# Design review: a minibinder against a MoaD/ThiS family protein

This site asks a binder to cover hydrophobic side chains while accommodating the arginines and exposed backbone groups beside them. Burying nonpolar surface is generally favorable, but burying a charge or a peptide group without a partner is costly. The target was a MoaD/ThiS family protein from a Deltaproteobacteria bacterium, and the binder was a 70-residue helical minibinder. All structures and binding outcomes here were computed rather than measured.

Target sequence: MPVVTLRYFATLRESRGVESEPFTVAEGETAASVYAKLFPREHAGGLRVAFAVNRSYVPPGEVLVEGDELCFLPPLGGG

Starting binder: QNFTRRDGEDYREMLRIPANKGRGAGEISDDASVDEIVRIARERFRDDPDREFLIEQIAQYARVVKAVLQ

Predicted starting complex, target first:
Amino acid sequence: MPVVTLRYFATLRESRGVESEPFTVAEGETAASVYAKLFPREHAGGLRVAFAVNRSYVPPGEVLVEGDELCFLPPLGGG
Amino acid sequence: QNFTRRDGEDYREMLRIPANKGRGAGEISDDASVDEIVRIARERFRDDPDREFLIEQIAQYARVVKAVLQ
């Protein structure tokens, strides 16, 4: 099962309590599916985030592989 | 607003939009204008169904990052 590094910004960093952490994903798991798992309340509340993998913006369906770094980028003016 | 100077520094170090090059080259300059950043993002994400969301967010980050780091 792939192990990735998660990176958090802004309100998501505050919600998780850390800047980053290792995380084990299922085969075929995507950036968006990990977001929905970790932030179910934010996701249900309509907080739409952008994703970056290995320092590049990616679509939500980007499949994660061993050693990826996944960043969650929440909106900045969303108050 | 929760976006700090440290967040701006982290964003610049952590994210880049490759400028028409392969891996490891052609990073957008720290001095690039918001308009240049947006132009590169429009090309990179032209076929992405979420491109309007992505470009708006990239532009917002670029403006806020420049403001907090000036």

In the starting model, binder helix 1 lay against target Phe9, Tyr57 and Leu73, while helix 3 ran from target Arg48 to Leu76. Each step made replacements in the baseline, the best design up to that point.

## Helix 1 at target Arg13 and Tyr57

Step 1, Y11M/I55V, was flagged for a predicted affinity loss. Binder Tyr11 had hydrogen-bonded to target Tyr57 and rested against target Leu73, whereas Met11 met target Phe9 instead. Position 55, in binder helix 3, had no lasting target contact with either side chain. Losing the tyrosine's ring and hydroxyl was a plausible cause, though the smaller valine could also have altered the binder's own packing. The starting design remained the baseline.

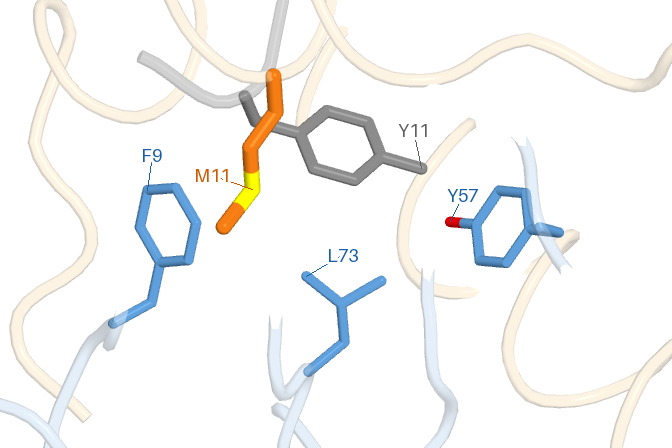
Y11M is shown with the old side chain in gray, the new one in orange, and target Phe9, Tyr57 and Leu73 in blue. In every panel, a dashed line is a polar contact in that particular model; only those that persist from model to model count as bonds in the text.

Relative to the baseline, D7F/Y11F in step 2 made a far poorer predicted binder. The variant could not be placed reliably on the target, so its contacts were unknown. Binder Asp7 had formed a salt bridge with target Arg13, and phenylalanine could reproduce neither that pairing nor the hydrogen bond from binder Tyr11. Either loss may have contributed.

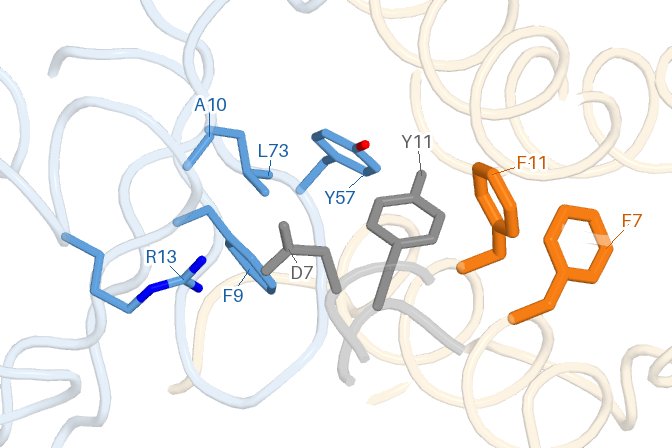
D7F/Y11F is laid onto the earlier design's pose, beside target Phe9, Arg13, Tyr57 and Leu73.

## Helix 3 along the target backbone

The predicted effect of F53W/Q57W in step 3 was weaker binding. Binder Phe53 had covered target Arg48, Val49 and Ala50, while binder Gln57, a helical turn away, had hydrogen-bonded to the backbone of target Leu73. No dependable pose emerged for the variant. Neighboring indole rings may have been too bulky for this face of the helix.

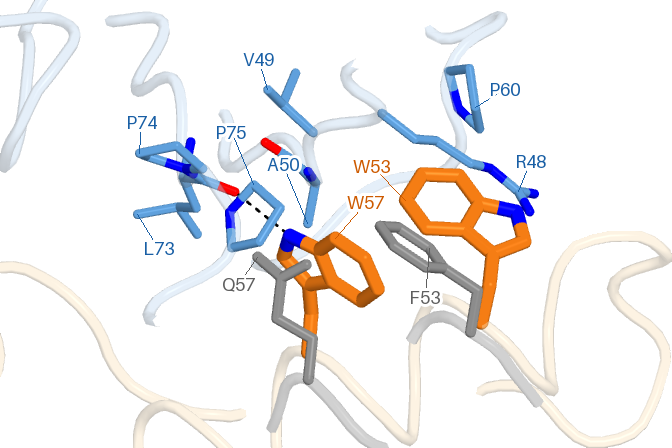
F53W/Q57W is shown with target Arg48, Val49, Ala50 and Leu73 to Pro75.

Step 4 evaluated Q57W/Y61M, and the result was modelled as a much looser binder than the baseline. Binder Tyr61 had nestled against target Leu73, Pro74 and Leu76 and hydrogen-bonded to the Pro74 backbone. Methionine kept some hydrophobic character but lacked the ring and hydroxyl, and the binder's Gln57 amide went at the same time. With the binding mode uncertain, lost backbone recognition was only a likely explanation.

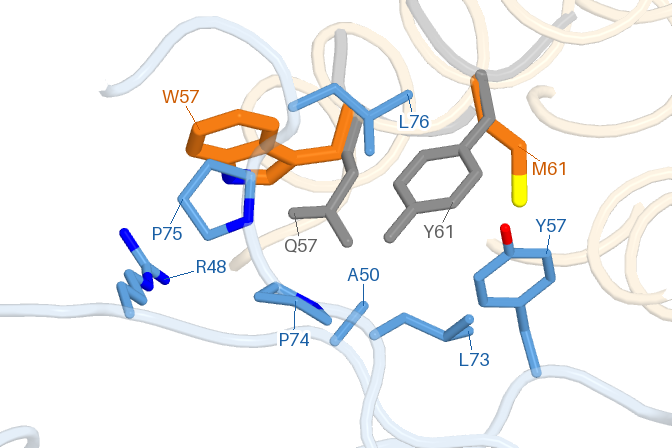
Q57W/Y61M is overlaid on the earlier design's pose, near target Leu73, Pro74, Pro75 and Leu76.

The binder bearing D50M/Y61K, in step 5, was expected to stick far worse than the baseline. Asp50, in the binder loop before helix 3, had paired with target Arg48, whose charge methionine could not balance. Lysine at binder position 61 put a charge where a ring had met nonpolar side chains. Both changes looked chemically unfavorable, but there was no trustworthy pose in which to examine them.

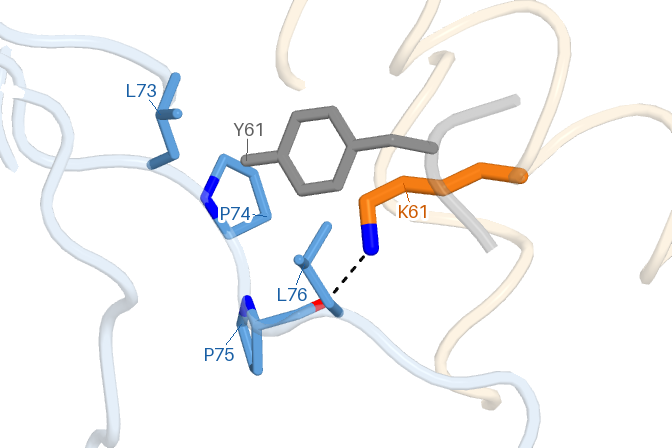
Y61K is shown beside target Leu73, Pro74, Pro75 and Leu76.

## The target's Tyr57 and Leu76 loops

In step 6, F3L/R44K drew a flag for a computed loss of affinity. Phe3, in the binder's N-terminal loop, had leaned on target Leu76, while binder Arg44 in helix 2 had only grazed target Ser56 and Tyr57. Both replacements preserved the general chemistry, yet the variant's placement became uncertain. The old contacts did not clearly explain why.

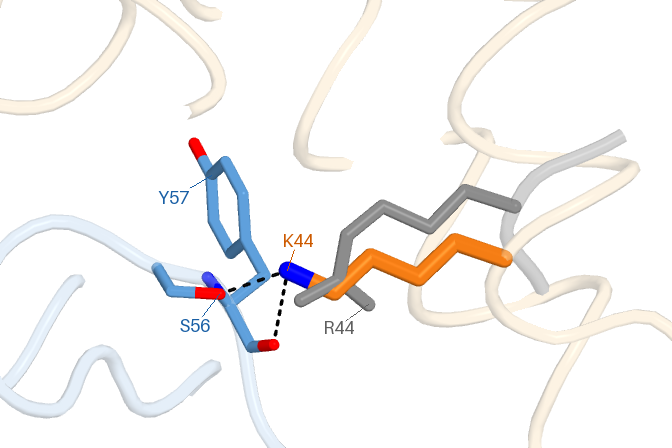
R44K is shown next to target Ser56 and Tyr57.

Compared with the baseline, still the starting design, P18L/Q60E in step 7 made a far better predicted binder. In binder helix 1, Pro18 had made no stable target contact, whereas Leu18 reached target Tyr57 and Leu73. In helix 3, binder Glu60 stayed against target Leu76 but lacked the backbone hydrogen bond that glutamine had made. Leucine plausibly covered the hydrophobic patch better and suited a helix better than proline, although its effect was not isolated.

The pose also shifted. Binder Asp10 took over the salt bridge to target Arg13 from binder Asp7, bonded to the backbone of target Ala10, and no longer sat near the like charge of target Glu19. Binder Tyr11 traded its hydrogen bond to target Tyr57 for contact with target Leu76. Both replacements were carried forward as the new baseline.

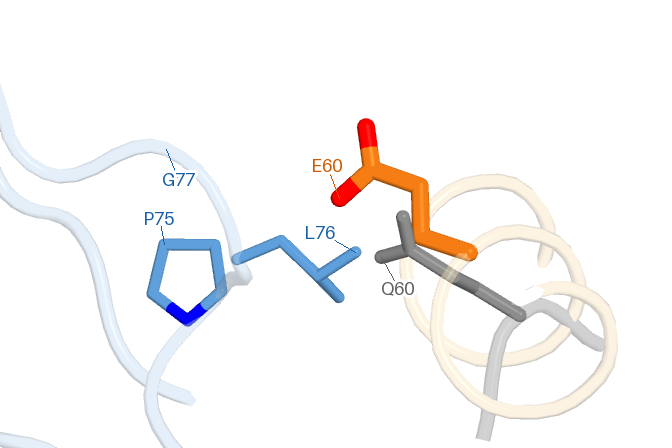
Q60E is shown with target Pro75, Leu76 and Gly77.

## The patch from target Arg48 to Ala50

The expected effect of R6Y/F53Y in step 8 was that binding got weaker. Binder Tyr53 hydrogen-bonded to the backbone of target Arg48 and still lay against that residue, but lost phenylalanine's contact with target Val49 and Ala50. In helix 1, binder Arg6 had only brushed target Arg13, and Tyr6 found no steady partner. Binder Phe3 also left target Leu76. The added hydrogen bond apparently did not repay the lost packing.

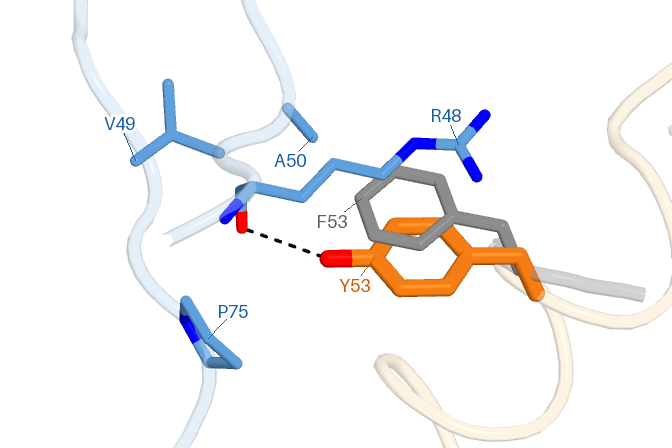
F53Y is shown with target Arg48, Val49, Ala50 and Pro75.

Under evaluation in step 9 was F45Q/F53L, predicted to bind more loosely than the baseline. Binder Gln45 in helix 2 still touched target Tyr57, as phenylalanine had, but binder Leu53 reached only target Arg48. New contacts from binder Asn20 to target Arg55 and Ser56 did not rescue the pair. As with tyrosine, incomplete coverage of target Val49 and Ala50 may have mattered.

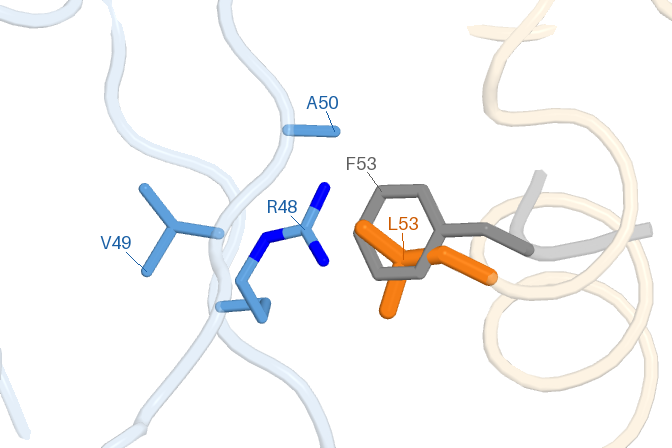
F53L is shown against target Arg48, Val49 and Ala50.

## The hydrophobic surface around target Leu73

The binder bearing L18Y/G22F, in step 10, was predicted to stick about as well as the baseline. Binder Tyr18 covered target Tyr57 and Leu73 as leucine had, suggesting room there for a larger side chain. Gly22, in a binder loop, had skimmed target Ser56, and Phe22 made no persistent contact with its added ring. Neither replacement was kept.

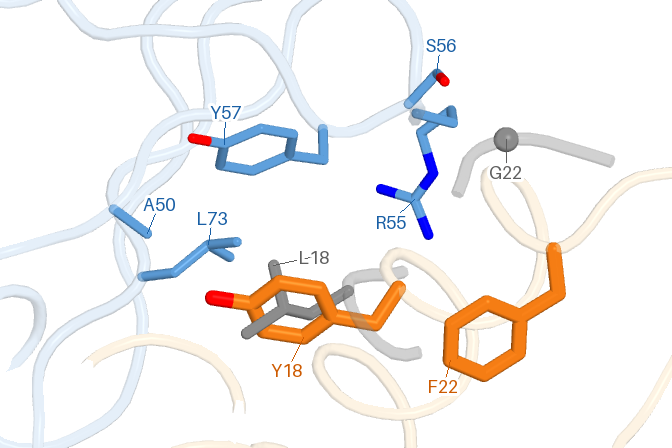
L18Y/G22F is shown with target Ala50, Arg55, Ser56, Tyr57 and Leu73.

The flag on M14I/F53G in step 11 was a predicted drop in affinity. Binder Met14 in helix 1 had spanned target Phe9, Leu73 and Pro74, and the shorter, branched isoleucine missed Pro74. Binder Gly53, lacking a side chain, gave up the patch that phenylalanine had covered, and the salt bridge between binder Asp50 and target Arg48 also disappeared. Thinner packing from both helices was a reasonable explanation.

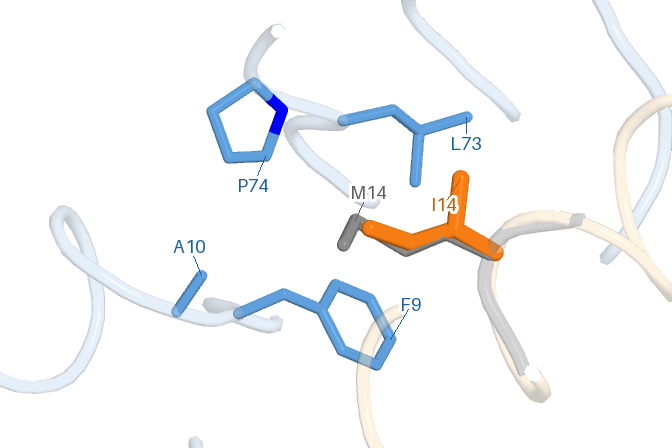
M14I is shown with target Phe9, Ala10, Leu73 and Pro74.

## The target's arginines

Relative to the baseline, D10G/D50L in step 12 gave a much poorer computed binder. It removed the binder carboxylates that had paired with target Arg13 and Arg48, respectively, and no reliable pose was found. Lost charge complementarity probably contributed, and glycine may also have destabilized helix 1.

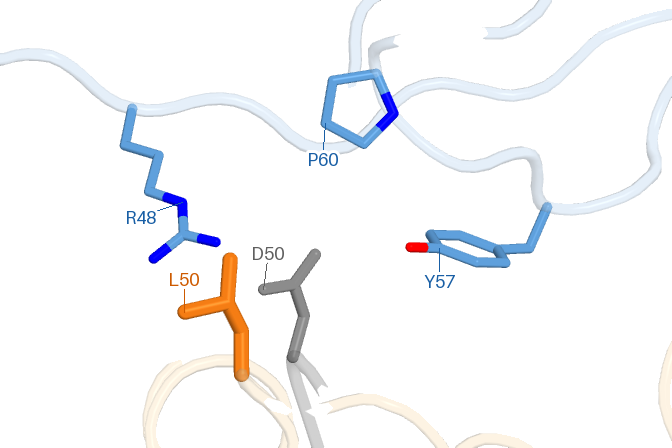
D50L is laid onto the earlier design's pose, with target Arg48, Tyr57 and Pro60.

The modelled effect of E13W/E60L in step 13 was far weaker binding. Binder Glu13 in helix 1 had touched target Phe9 and formed a salt bridge with target Arg55. Tryptophan lay against both but offered no charge. Binder Leu60 kept the contact with target Leu76. Elsewhere, binder Ile17 lost target Phe9 and Arg55, and binder Gln57 lost its bond to the target Leu73 backbone. Nonpolar contact seemed a poor substitute for one or both acids.

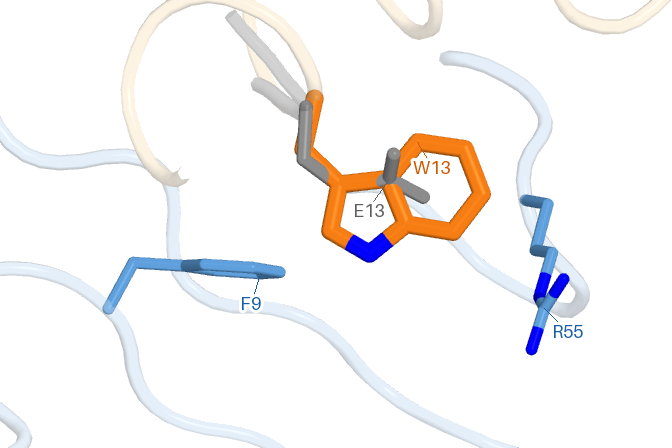
E13W is shown beside target Phe9 and Arg55.

Step 14 tested D10L/D50V, and the resulting binder was predicted to be far looser than the baseline. The acidic partners of target Arg13 and Arg48 were again removed, and the pose was again unresolved. Because leucine favors helices, glycine's flexibility could not explain both this result and step 12. Loss of the aspartates was the common feature, though their separate contributions remained unknown.

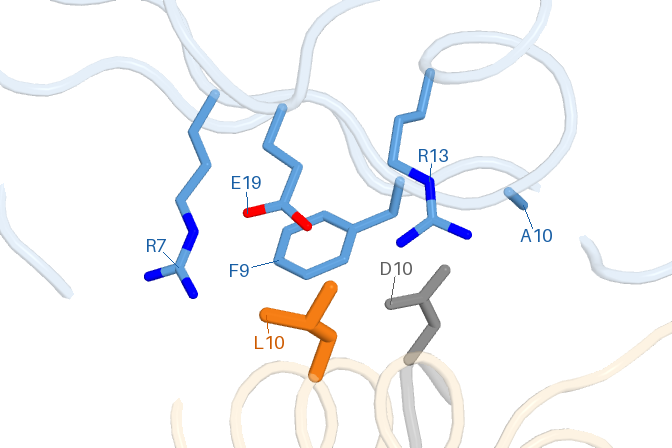
D10L is shown with target Arg7, Phe9, Ala10, Arg13 and Glu19.

## The target segment from Leu73 to Leu76

With M14Y/Y61F, in step 15, the binder was expected to hold the target much worse than the baseline did. Binder Tyr61 had hydrogen-bonded to the backbone of target Leu73 and Pro74, which a phenylalanine side chain could not do. Tyrosine at binder position 14 may also have crowded the space that flexible methionine filled between target Phe9 and Pro74. No convincing pose was available to distinguish these explanations.

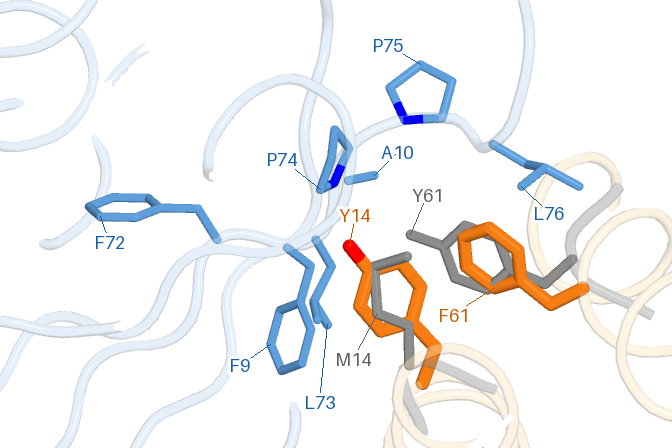
M14Y/Y61F is shown with target Phe9, Leu73, Pro74 and Leu76.

Step 16, R16Q/Q57R, was flagged for a predicted affinity gain. Binder Arg57 kept glutamine's hydrogen bond to the target Leu73 backbone, added one to the target Arg48 backbone, and lay along target Pro74 as well as Pro75. Its long, flexible chain and hydrogen-bond donors plausibly suited this mix of prolines and peptide groups better than tryptophan had.

Position 16 in binder helix 1 had no steady target contact before or after, although removing a positive charge near an arginine-rich surface might have helped. Binder Asn20 gained hydrogen bonds to target Arg55 and Ser56, while binder Asp10 lost its bond to target Ala10. Both replacements joined the baseline.

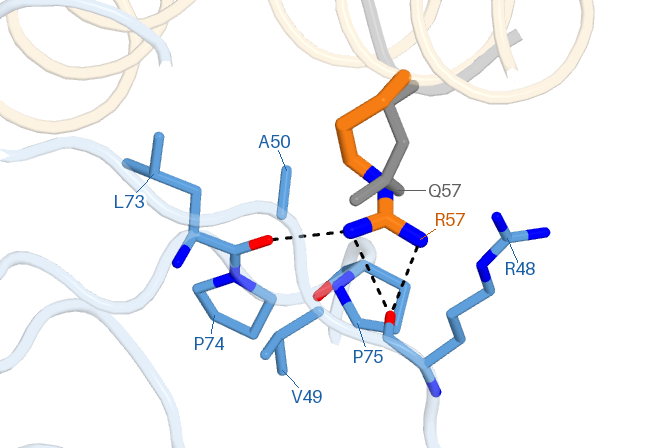
Q57R is shown with target Arg48, Leu73, Pro74 and Pro75.

Relative to that baseline, L18P/E60Q in step 17 made a far poorer predicted binder. The pair undid step 7. Binder Leu18 had covered target Ala50, Tyr57 and Leu73, whereas proline scarcely reached Tyr57. Binder Gln60 regained its hydrogen bond to the target Leu76 backbone, but the pose shifted, and binder Asp10 and Glu13 lost their salt bridges to target Arg13 and Arg7, respectively. This supported the value of the step 7 pair without separating its members, and the baseline stood.

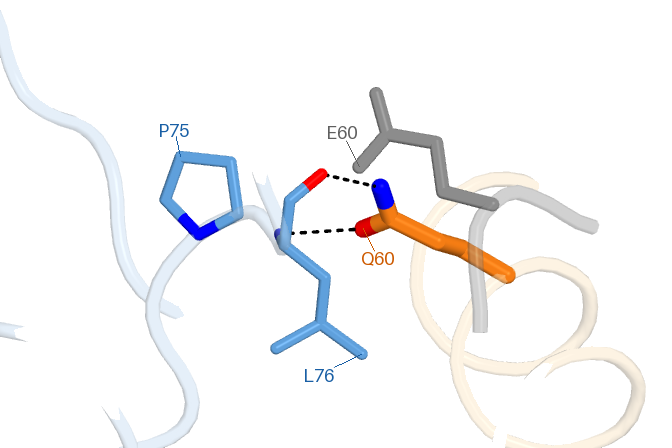
E60Q is shown beside target Pro75 and Leu76.

## The whole interface

The best design was that of step 16, carrying R16Q/P18L/Q57R/Q60E. It was predicted to bind far better than the start, with a confidently modelled interface.

Final binder: QNFTRRDGEDYREMLQILANKGRGAGEISDDASVDEIVRIARERFRDDPDREFLIERIAEYARVVKAVLQ

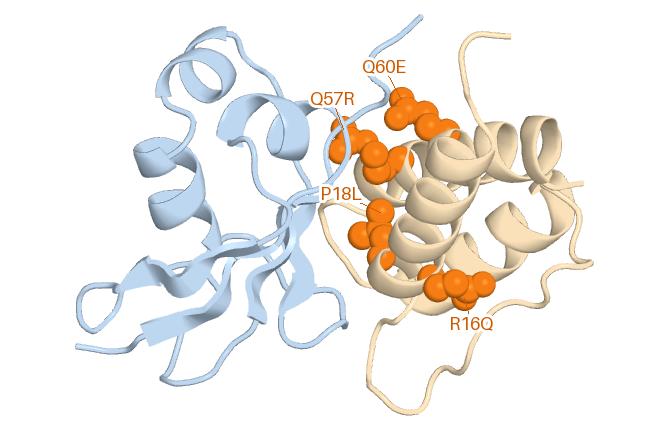
The whole final complex is shown with the target in pale blue, the binder in pale orange, and side chains that differ from the start as orange spheres.

Because replacements came in pairs, preferences at single positions remained inferences. The predictions favored hydrophobic cover at the center: flexible Met14 on the binder over target Phe9, Leu73 and Pro74, and binder Leu18, or possibly tyrosine, over target Tyr57 and Leu73. Binder Phe53 covered target Arg48 to Ala50, and every variant with tryptophan, tyrosine, leucine or glycine there fared worse. Binder Tyr11, Glu60 and Val64 lay against target Leu76.

Around that center, the predictions favored side chains able to hydrogen-bond to the target backbone, notably binder Arg57 and Tyr61, with Asn20 also taking part. They also favored acids at binder positions 10, 13 and 50, facing target Arg13, Arg7 with Arg55, and Arg48, respectively. They argued against making those acids nonpolar, putting proline at binder position 18 or tryptophan at 57, and replacing binder Tyr61 with a side chain that lacked its phenolic hydroxyl.